# Nanobody mutations at the FliS interface

The target is the flagellar secretion chaperone FliS from Lautropia: MFARMHRPSAAAYHAVEIESAVHHTDPHRLVEMLFDGAVTAVMKAGMALKQGNFAAKGESTSKAIRIIDEGLKASLDPSVGSISTNLGMLYDYMTQTLLQANLHNELEKYEEVERLLKDLRDAWQAIRPQVVKSPLYA

The starting nanobody, numbered sequentially along its chain: QVQLVETGGGLVQPGGSLRLSCTASGFTSNDNLRTWYRQAPGKQRELVAVIFSNIDYSNYTDSVRGRFTISRDNTKNMVYLQMNSLKPEDTAVYYCNVKGSGSWGQGTQVTVSS

The predicted pose of the binder on its target:
């Protein structure tokens, strides 16, 4: 029997929701660097898998999981309620998916997590602080 | 409770070098994300560099990339910032931090002037 699993999507998260979930003492640049590091590690794991380099695949997979779990998830502010909880569950999905990808050599799972991380990073980058003069709110 | 001590600051000419050290105590094995920040007079504290103590990942803000190197010695629980090719705009108080600690040290002053 095939249970149809609904894949989580980053499309449910807007830049405002992600910013609201991140601990306010963490600078935007730090979270951006963590996304970049995680994306790079997932990409390297996928490339190593394509090359049959299983040791490098495992190392890069572990690196990605650590950055997501100890960096990105750790940057969430638990006091903001369901937005933080939901993003934390998405990060947990990513790390579980990476564990499965590593155990079963599933390139598609690496590609799924890469896409999710890139989508979250793009949303995060769209809210980078800049000086914007608004005649109605300045 | 985490305690942080920054050392190694000083006065240096443009183009010079300094090595900052960060001693941290009172944290758990889950406190693996180590950072350097700096705060120039009249400016907000800004991120300079990051390093994980438990994986091979480090990164830098663009203005210091190629000039600064963050490193660690886990046996001494030390994090370092090697600063080369220093410029006047690097003048600031430098702070290290452990992600999630909520604690800051006194910082160490770096002054780059001719």
């Amino acid at each position: 029997m095939f249970a149809r699993m609904h894949r989580p999507s980053a499309a449910a998260y807007h830049a405002v929701e992600i910013e609201s979930a991140v601990h306010h003492t963490d600078p935007h640049r730090l979270v951006e660097m963590l996304f970049d590091g995680a994306v790079t590690a997932v990409m390297k794991a996928g490339m190593a898998l394509k090359q049959g380099n299983f040791a490098a695949k495992g190392e890069s997979t572990s690196k990605a999981i650590r950055i997501i779990d100890e960096g990105l998830k750790a940057s969430l502010d638990p006091s903001v309620g369901s937005i933080s909880t939901n993003l934390g569950m998405l990060y947990d999905y990513m790390t579980q998916t990476l564990l499965q990808a590593n155990l079963h050599n599933e390139l598609e799972k690496y590609e799924e997590v890469e896409r999710l991380l890139k989508d979250l990073r793009d949303a995060w980058q769209a809210i980078r602080p800049q000086v914007v003069k608004s005649p109605l709110y300045a | 409770q985490v305690q942080l001590v920054e050392t190694g600051g000083g006065l240096v000419q443009p183009g010079g070098s300094l090595r900052l050290s960060c001693t941290a105590s009172g944290f758990t094995s889950n406190d693996n994300l180590r950072t350097w920040y700096r705060q120039a007079p009249g400016k907000q504290r800004e991120l300079v560099a990051v390093i994980f103590s438990n994986i091979d990942y480090s990164n830098y803000t663009d203005s210091v990339r190629g000039r600064f190197t963050i490193s660690r010695d886990n046996t001494k629980n030390m994090v370092y910032l090697q600063m080369n090719s220093l410029k006047p705009e690097d003048t600031a108080v430098y702070y290290c931090n452990v992600k999630g600690s909520g604690s800051w040290g006194q910082g160490t002053q770096v002054t780059v002037s001719s």

All structures and effects on binding here are a computer model's informed guesses, not measurements.

## CDR2 and the neighboring loops

What happens when D31R, F52L and G100K are made together? Predicted binding is greatly reduced, so the starting design remains the parent, the best design so far. In CDR2, binder Phe52 lies against target Leu34, Ile67 and Glu70, and the smaller leucine loses Leu34. Binder position 31 makes no lasting contact either way, while Lys100 only grazes target Ala74.

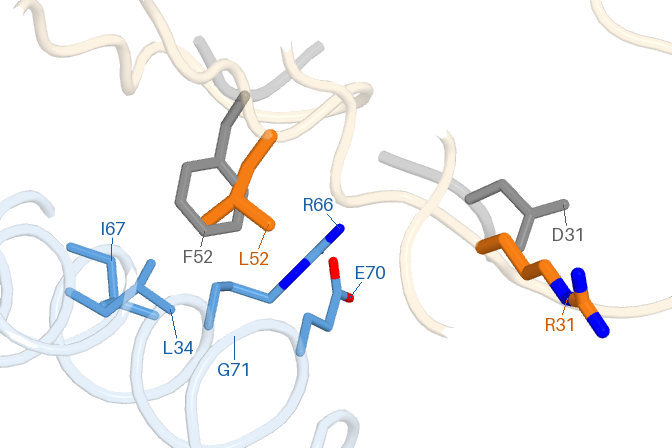
F52L and D31R near target Leu34, Ile67 and Glu70, with old side chains in gray, new ones in orange and target residues in blue. Only one of the repeated predictions is pictured each time, with dashes for its possible hydrogen bonds; the text counts only contacts that most of the models share.

How does a mutant with N32R, L33V and Y57A fare? It is predicted to be very harmful and cannot be placed reliably. Each original side chain has a role: in CDR1, Asn32 hydrogen-bonds to target Glu70 and Leu33 touches target Leu34, while Tyr57 in CDR2 rests on target Gly37 and Ile67 and hydrogen-bonds to the Met33 backbone. Alanine offers neither tyrosine's ring nor its hydroxyl, though any of the mutations could contribute.

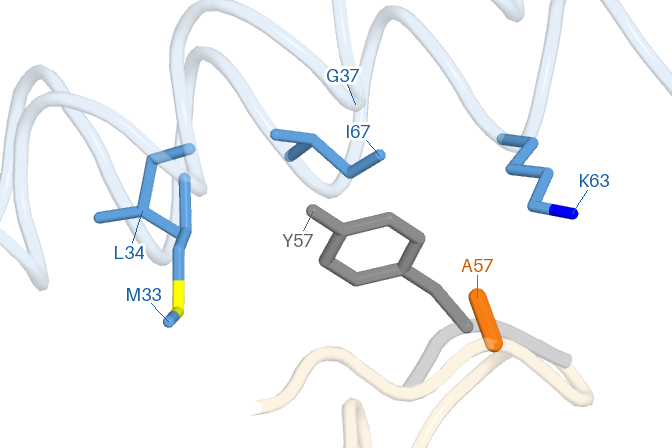
Y57A laid onto the parent's pose, near target Met33, Gly37 and Ile67.

What if N32R is combined with F52I and D56F? Predicted binding is again much reduced, with no dependable binding position. The mutant replaces the binder's Asn32 hydrogen-bond donor and its Phe52 ring. Binder Asp56 makes a backbone hydrogen bond with target Lys63, so the effect of its side chain is harder to judge.

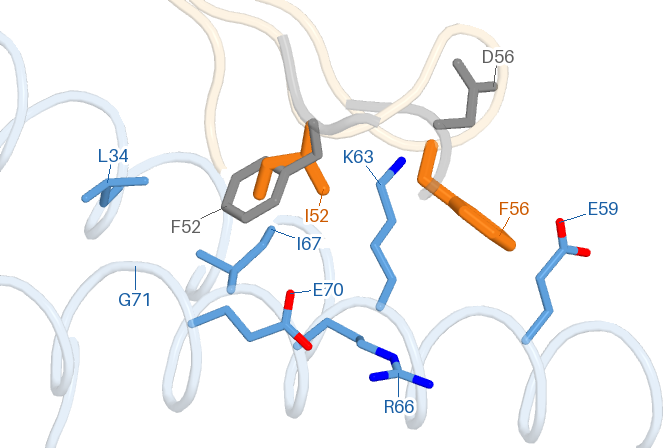
F52I and D56F laid onto the parent's pose, near target Leu34, Lys63 and Ile67.

How do F52L and N59T work as a pair? They are predicted to be very harmful, leaving the complex uncertain. Binder Asn59, in CDR2, lies against target Met33. Branched threonine may fit there less well, but its effect cannot be separated from the loss of the ring at binder position 52.

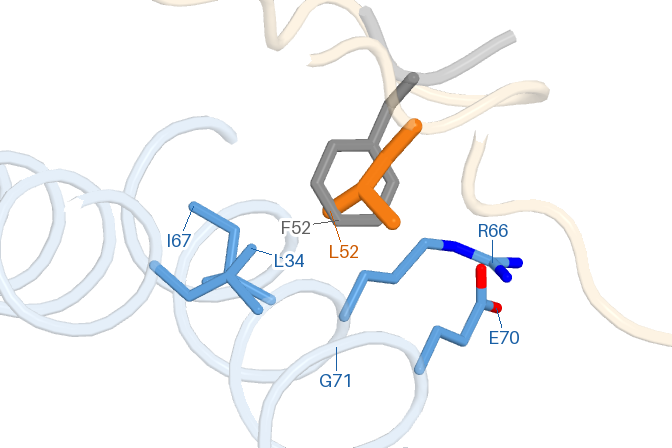
F52L near target Leu34, Ile67 and Glu70.

What follows from F52Q with Y57W? Predicted binding is sharply reduced, and no reliable arrangement emerges. Both of these binder aromatics normally touch target Ile67. Glutamine brings a polar amide to a largely nonpolar patch, while tryptophan is bulkier than tyrosine and lacks its hydroxyl. Either could disturb the fit.

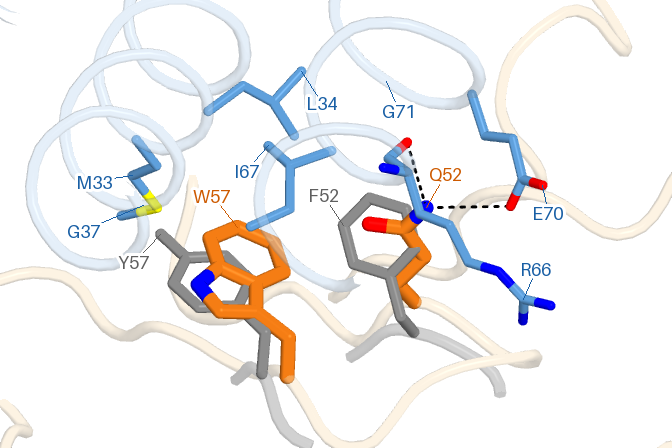
Y57W and F52Q near target Met33, Leu34, Gly37 and Ile67.

What does F52L do alone? It is predicted to be very harmful. The leucine touches target Arg66 and Ile67 but loses Leu34 and Glu70. Elsewhere, binder Leu33 gains target Leu30, but binder Asn54 loses its hydrogen bond to target Glu70, and binder Lys99 leaves target Ser75. Leucine is also hydrophobic, so the ring's reach and flat shape probably matter.

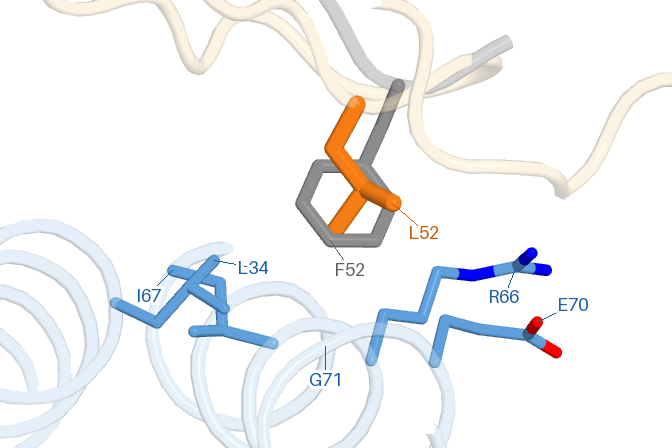
F52L beside target Leu34, Arg66, Ile67 and Glu70.

## CDR3 alongside CDR1 and CDR2

What is the effect of I55V, Y57D and K99L? Predicted binding is greatly reduced, and the nanobody's placement is uncertain. Valine shortens binder Ile55, which lies along target Lys63, Arg66 and Ile67, and aspartate swaps the Tyr57 ring for a charge. In CDR3, leucine cannot reproduce Lys99's salt bridge to target Asp26 or its hydrogen bond to the Ala74 backbone.

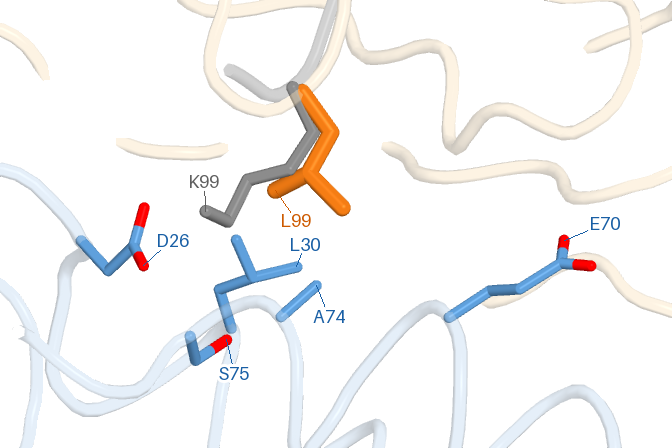
K99L laid onto the parent's pose, near target Asp26, Ala74 and Ser75.

How does K99L fare with F52L? The pair is predicted to be very harmful and yields no trustworthy complex. Since F52L alone is already costly, this says little about leucine at binder position 99.

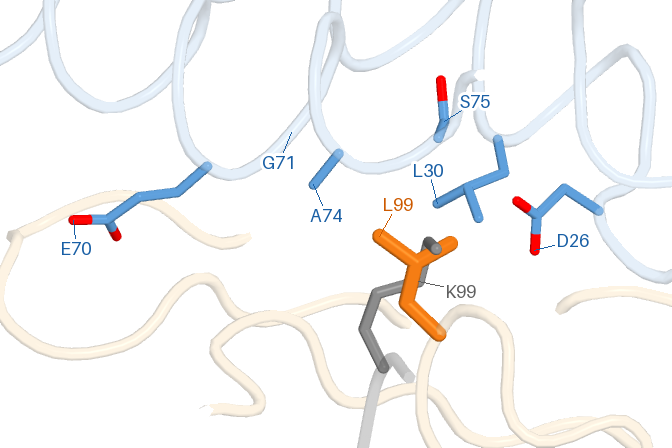
K99L near target Asp26, Ala74 and Ser75.

What about K99L, G100K and G102R, all in CDR3? Predicted binding is improved, and this mutant becomes the parent. Binder Leu99 gives up lysine's polar bonds but rests on target Ala74 and Ser75. Binder Lys100 just brushes Ala74, and Arg102 finds no lasting partner. These contacts do not explain the gain, but they show that the original salt bridge is dispensable in this setting.

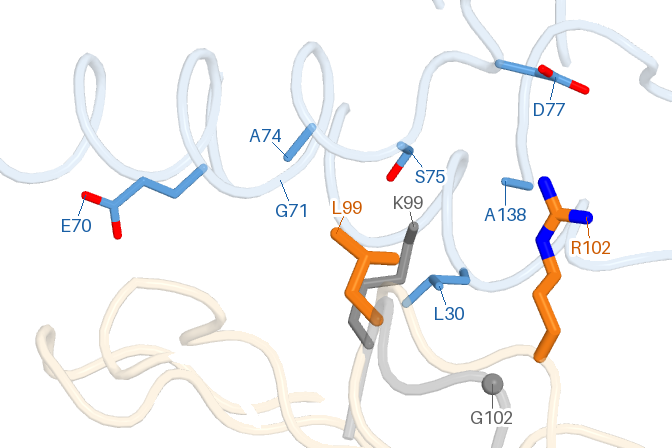
K99L and G102R, with target Ala74, Ser75 and Asp77.

How does this parent respond to N30Y, D31R and F52L? Predicted binding is much reduced, and the nanobody shifts. Neither CDR1 position holds a steady contact before or after. Binder Leu52 misses target Leu34, and binder Ile55 loses target Ile67. New contacts, from binder Tyr37 to target Thr25 and from binder Lys100 to target Ala74 and Ser75, apparently do not compensate.

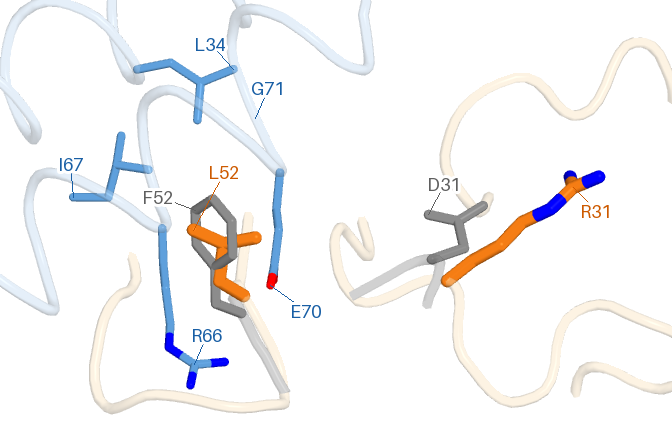
F52L and D31R, with target Leu34, Ile67 and Glu70.

What comes of pairing N54S with L99H? The pair is predicted to be helpful and is carried forward. Binder His99 keeps the contacts with target Ala74 and Ser75 and adds hydrogen bonds to Asp26 and Ser75, which plausibly suits this polar edge. Binder Arg102 now hydrogen-bonds to target Thr25 and forms a salt bridge with Asp26, and binder Gln44 touches target Leu136. In CDR2, Ser54 bonds to target Arg66 instead of Glu70, and binder Asn32 also loses Glu70. Neither mutation can be credited alone.

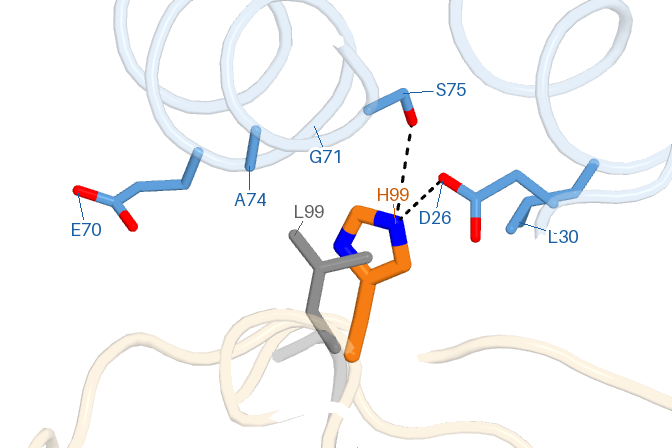
L99H near target Asp26, Ala74 and Ser75.

## The surface facing the target helices

What does V50L, in CDR2, do alone? Predicted binding is improved, making this mutant the parent. Both side chains touch target Met33, but the longer leucine may fill the space beside it more snugly. Binder Tyr57 gains a hydrogen bond to the target's Gly37 backbone, while binder Gln44 loses target Leu136.

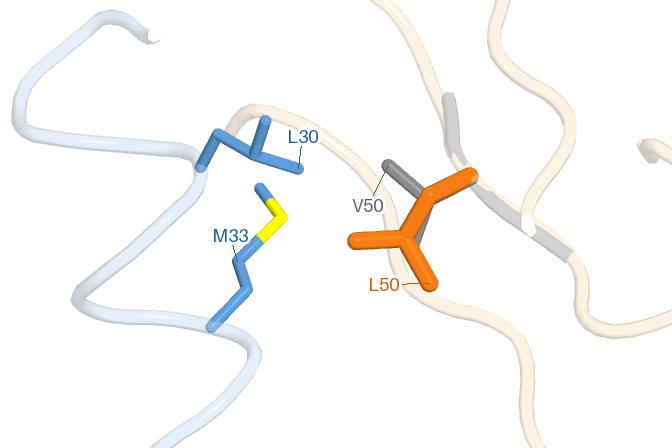
V50L beside target Leu30 and Met33.

And N59M alone? It is predicted to be very harmful, with no convincing placement on the target. Binder Asn59 also borders target Met33, so a hydrophobic replacement might seem suitable. Methionine may be too long, or the small polar amide may matter; the contacts cannot say which.

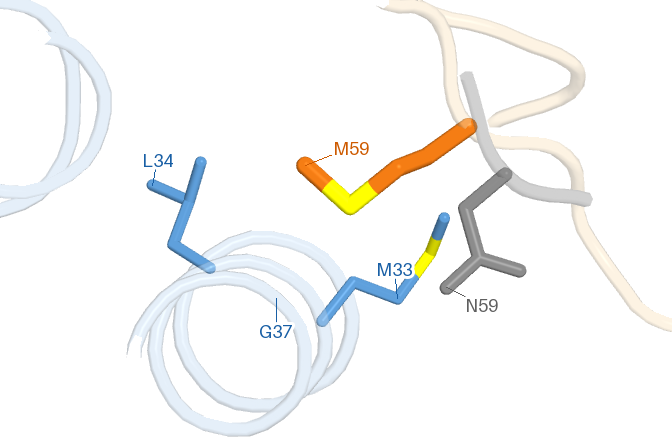
N59M near target Met33, Leu34 and Gly37.

What happens with L50I, I55W and K100E? Predicted binding is strongly reduced. Binder Ile50 still touches target Met33, and position 100 has no steady contact with either charge. Binder Trp55 keeps target Lys63 and Arg66 but loses Ile67. The contacts of binder Leu33 with target Leu34 and binder Asp56 with target Lys63 also disappear, perhaps because the bulky ring displaces the loops.

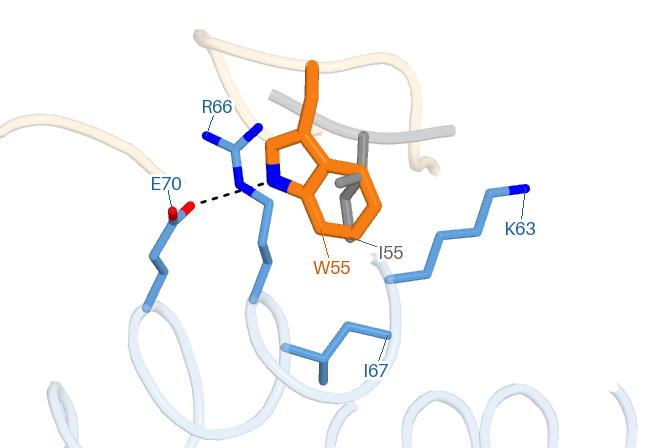
I55W beside target Lys63, Arg66 and Ile67.

How do Y57F, N59K and R102K fare? Together they are predicted to be very harmful. Binder Phe57 stays on target Gly37 and Ile67 but has no hydroxyl to bond with the backbone. Binder Lys59 still touches target Met33, and Lys100 gains target Ala74. Binder Lys102 only skims target His23, losing arginine's bonds to Thr25, Asp26 and the Ala74 backbone. Keeping a ring or a charge thus need not preserve hydrogen bonds.

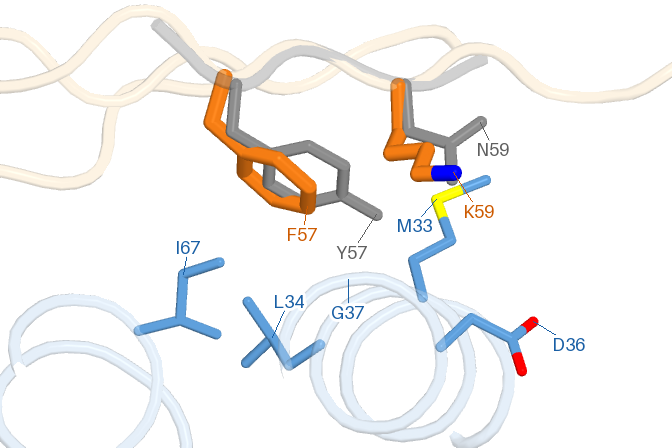
Y57F and N59K near target Met33, Gly37 and Ile67.

What results from L33F, F52L and I55V? Predicted binding is greatly reduced. Binder Phe33 trades target Leu34 for Leu30 and Gly71, Leu52 keeps only target Ile67, and Val55 loses Ile67. In CDR3, Lys100 gains a bond to the target's Ala74 backbone, but His99 loses its bond to target Ser75, and Arg102 leaves target His23 and Thr25. A ring in CDR1 apparently cannot stand in for Phe52 here.

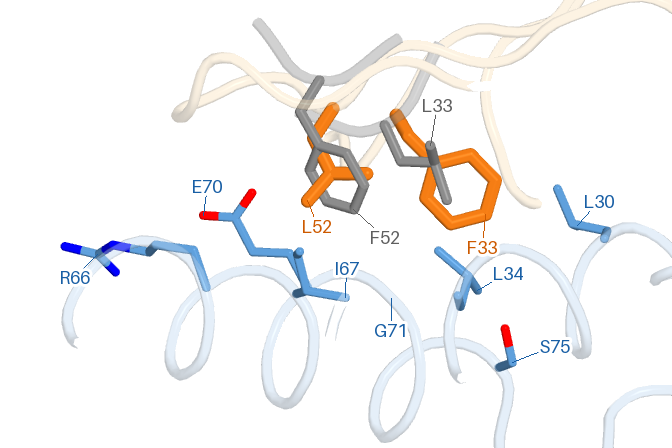
F52L and L33F near target Leu30, Leu34, Ile67 and Gly71.

## The interface as a whole

The best design carries V50L, N54S, K99H, G100K and G102R. Its predicted binding is greatly improved over the start, and its interface is modelled with confidence: QVQLVETGGGLVQPGGSLRLSCTASGFTSNDNLRTWYRQAPGKQRELVALIFSSIDYSNYTDSVRGRFTISRDNTKNMVYLQMNSLKPEDTAVYYCNVHKSRSWGQGTQVTVSS

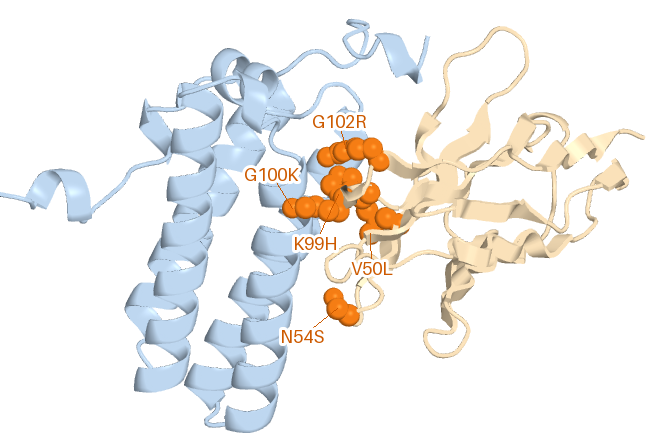
The final complex, with the target in pale blue, the binder in pale orange and mutated side chains as orange spheres.

The predictions favor close packing on the target's helical patch of Leu30, Met33, Leu34 and Ile67. Single mutants support phenylalanine over leucine at binder position 52, leucine over valine at 50 and asparagine over methionine at 59. Combined mutants suggest keeping Leu33, Ile55 and the ring and hydroxyl of Tyr57. Framework Tyr37 and Leu47 extend this surface, touching target Pro27 and Met33 respectively.

At the edges, the predictions favor hydrogen-bonding side chains. Binder Asn32 and Ser54 both reach target Glu70 in the final model, although those bonds vary between models. Binder His99 and Arg102 engage the target's Thr25, Asp26, Ala74 and Ser75. The changes to avoid are losing the Phe52 ring, placing methionine at 59 and, less certainly, resizing Ile55 or removing the hydrogen-bonding groups of Tyr57 and Arg102.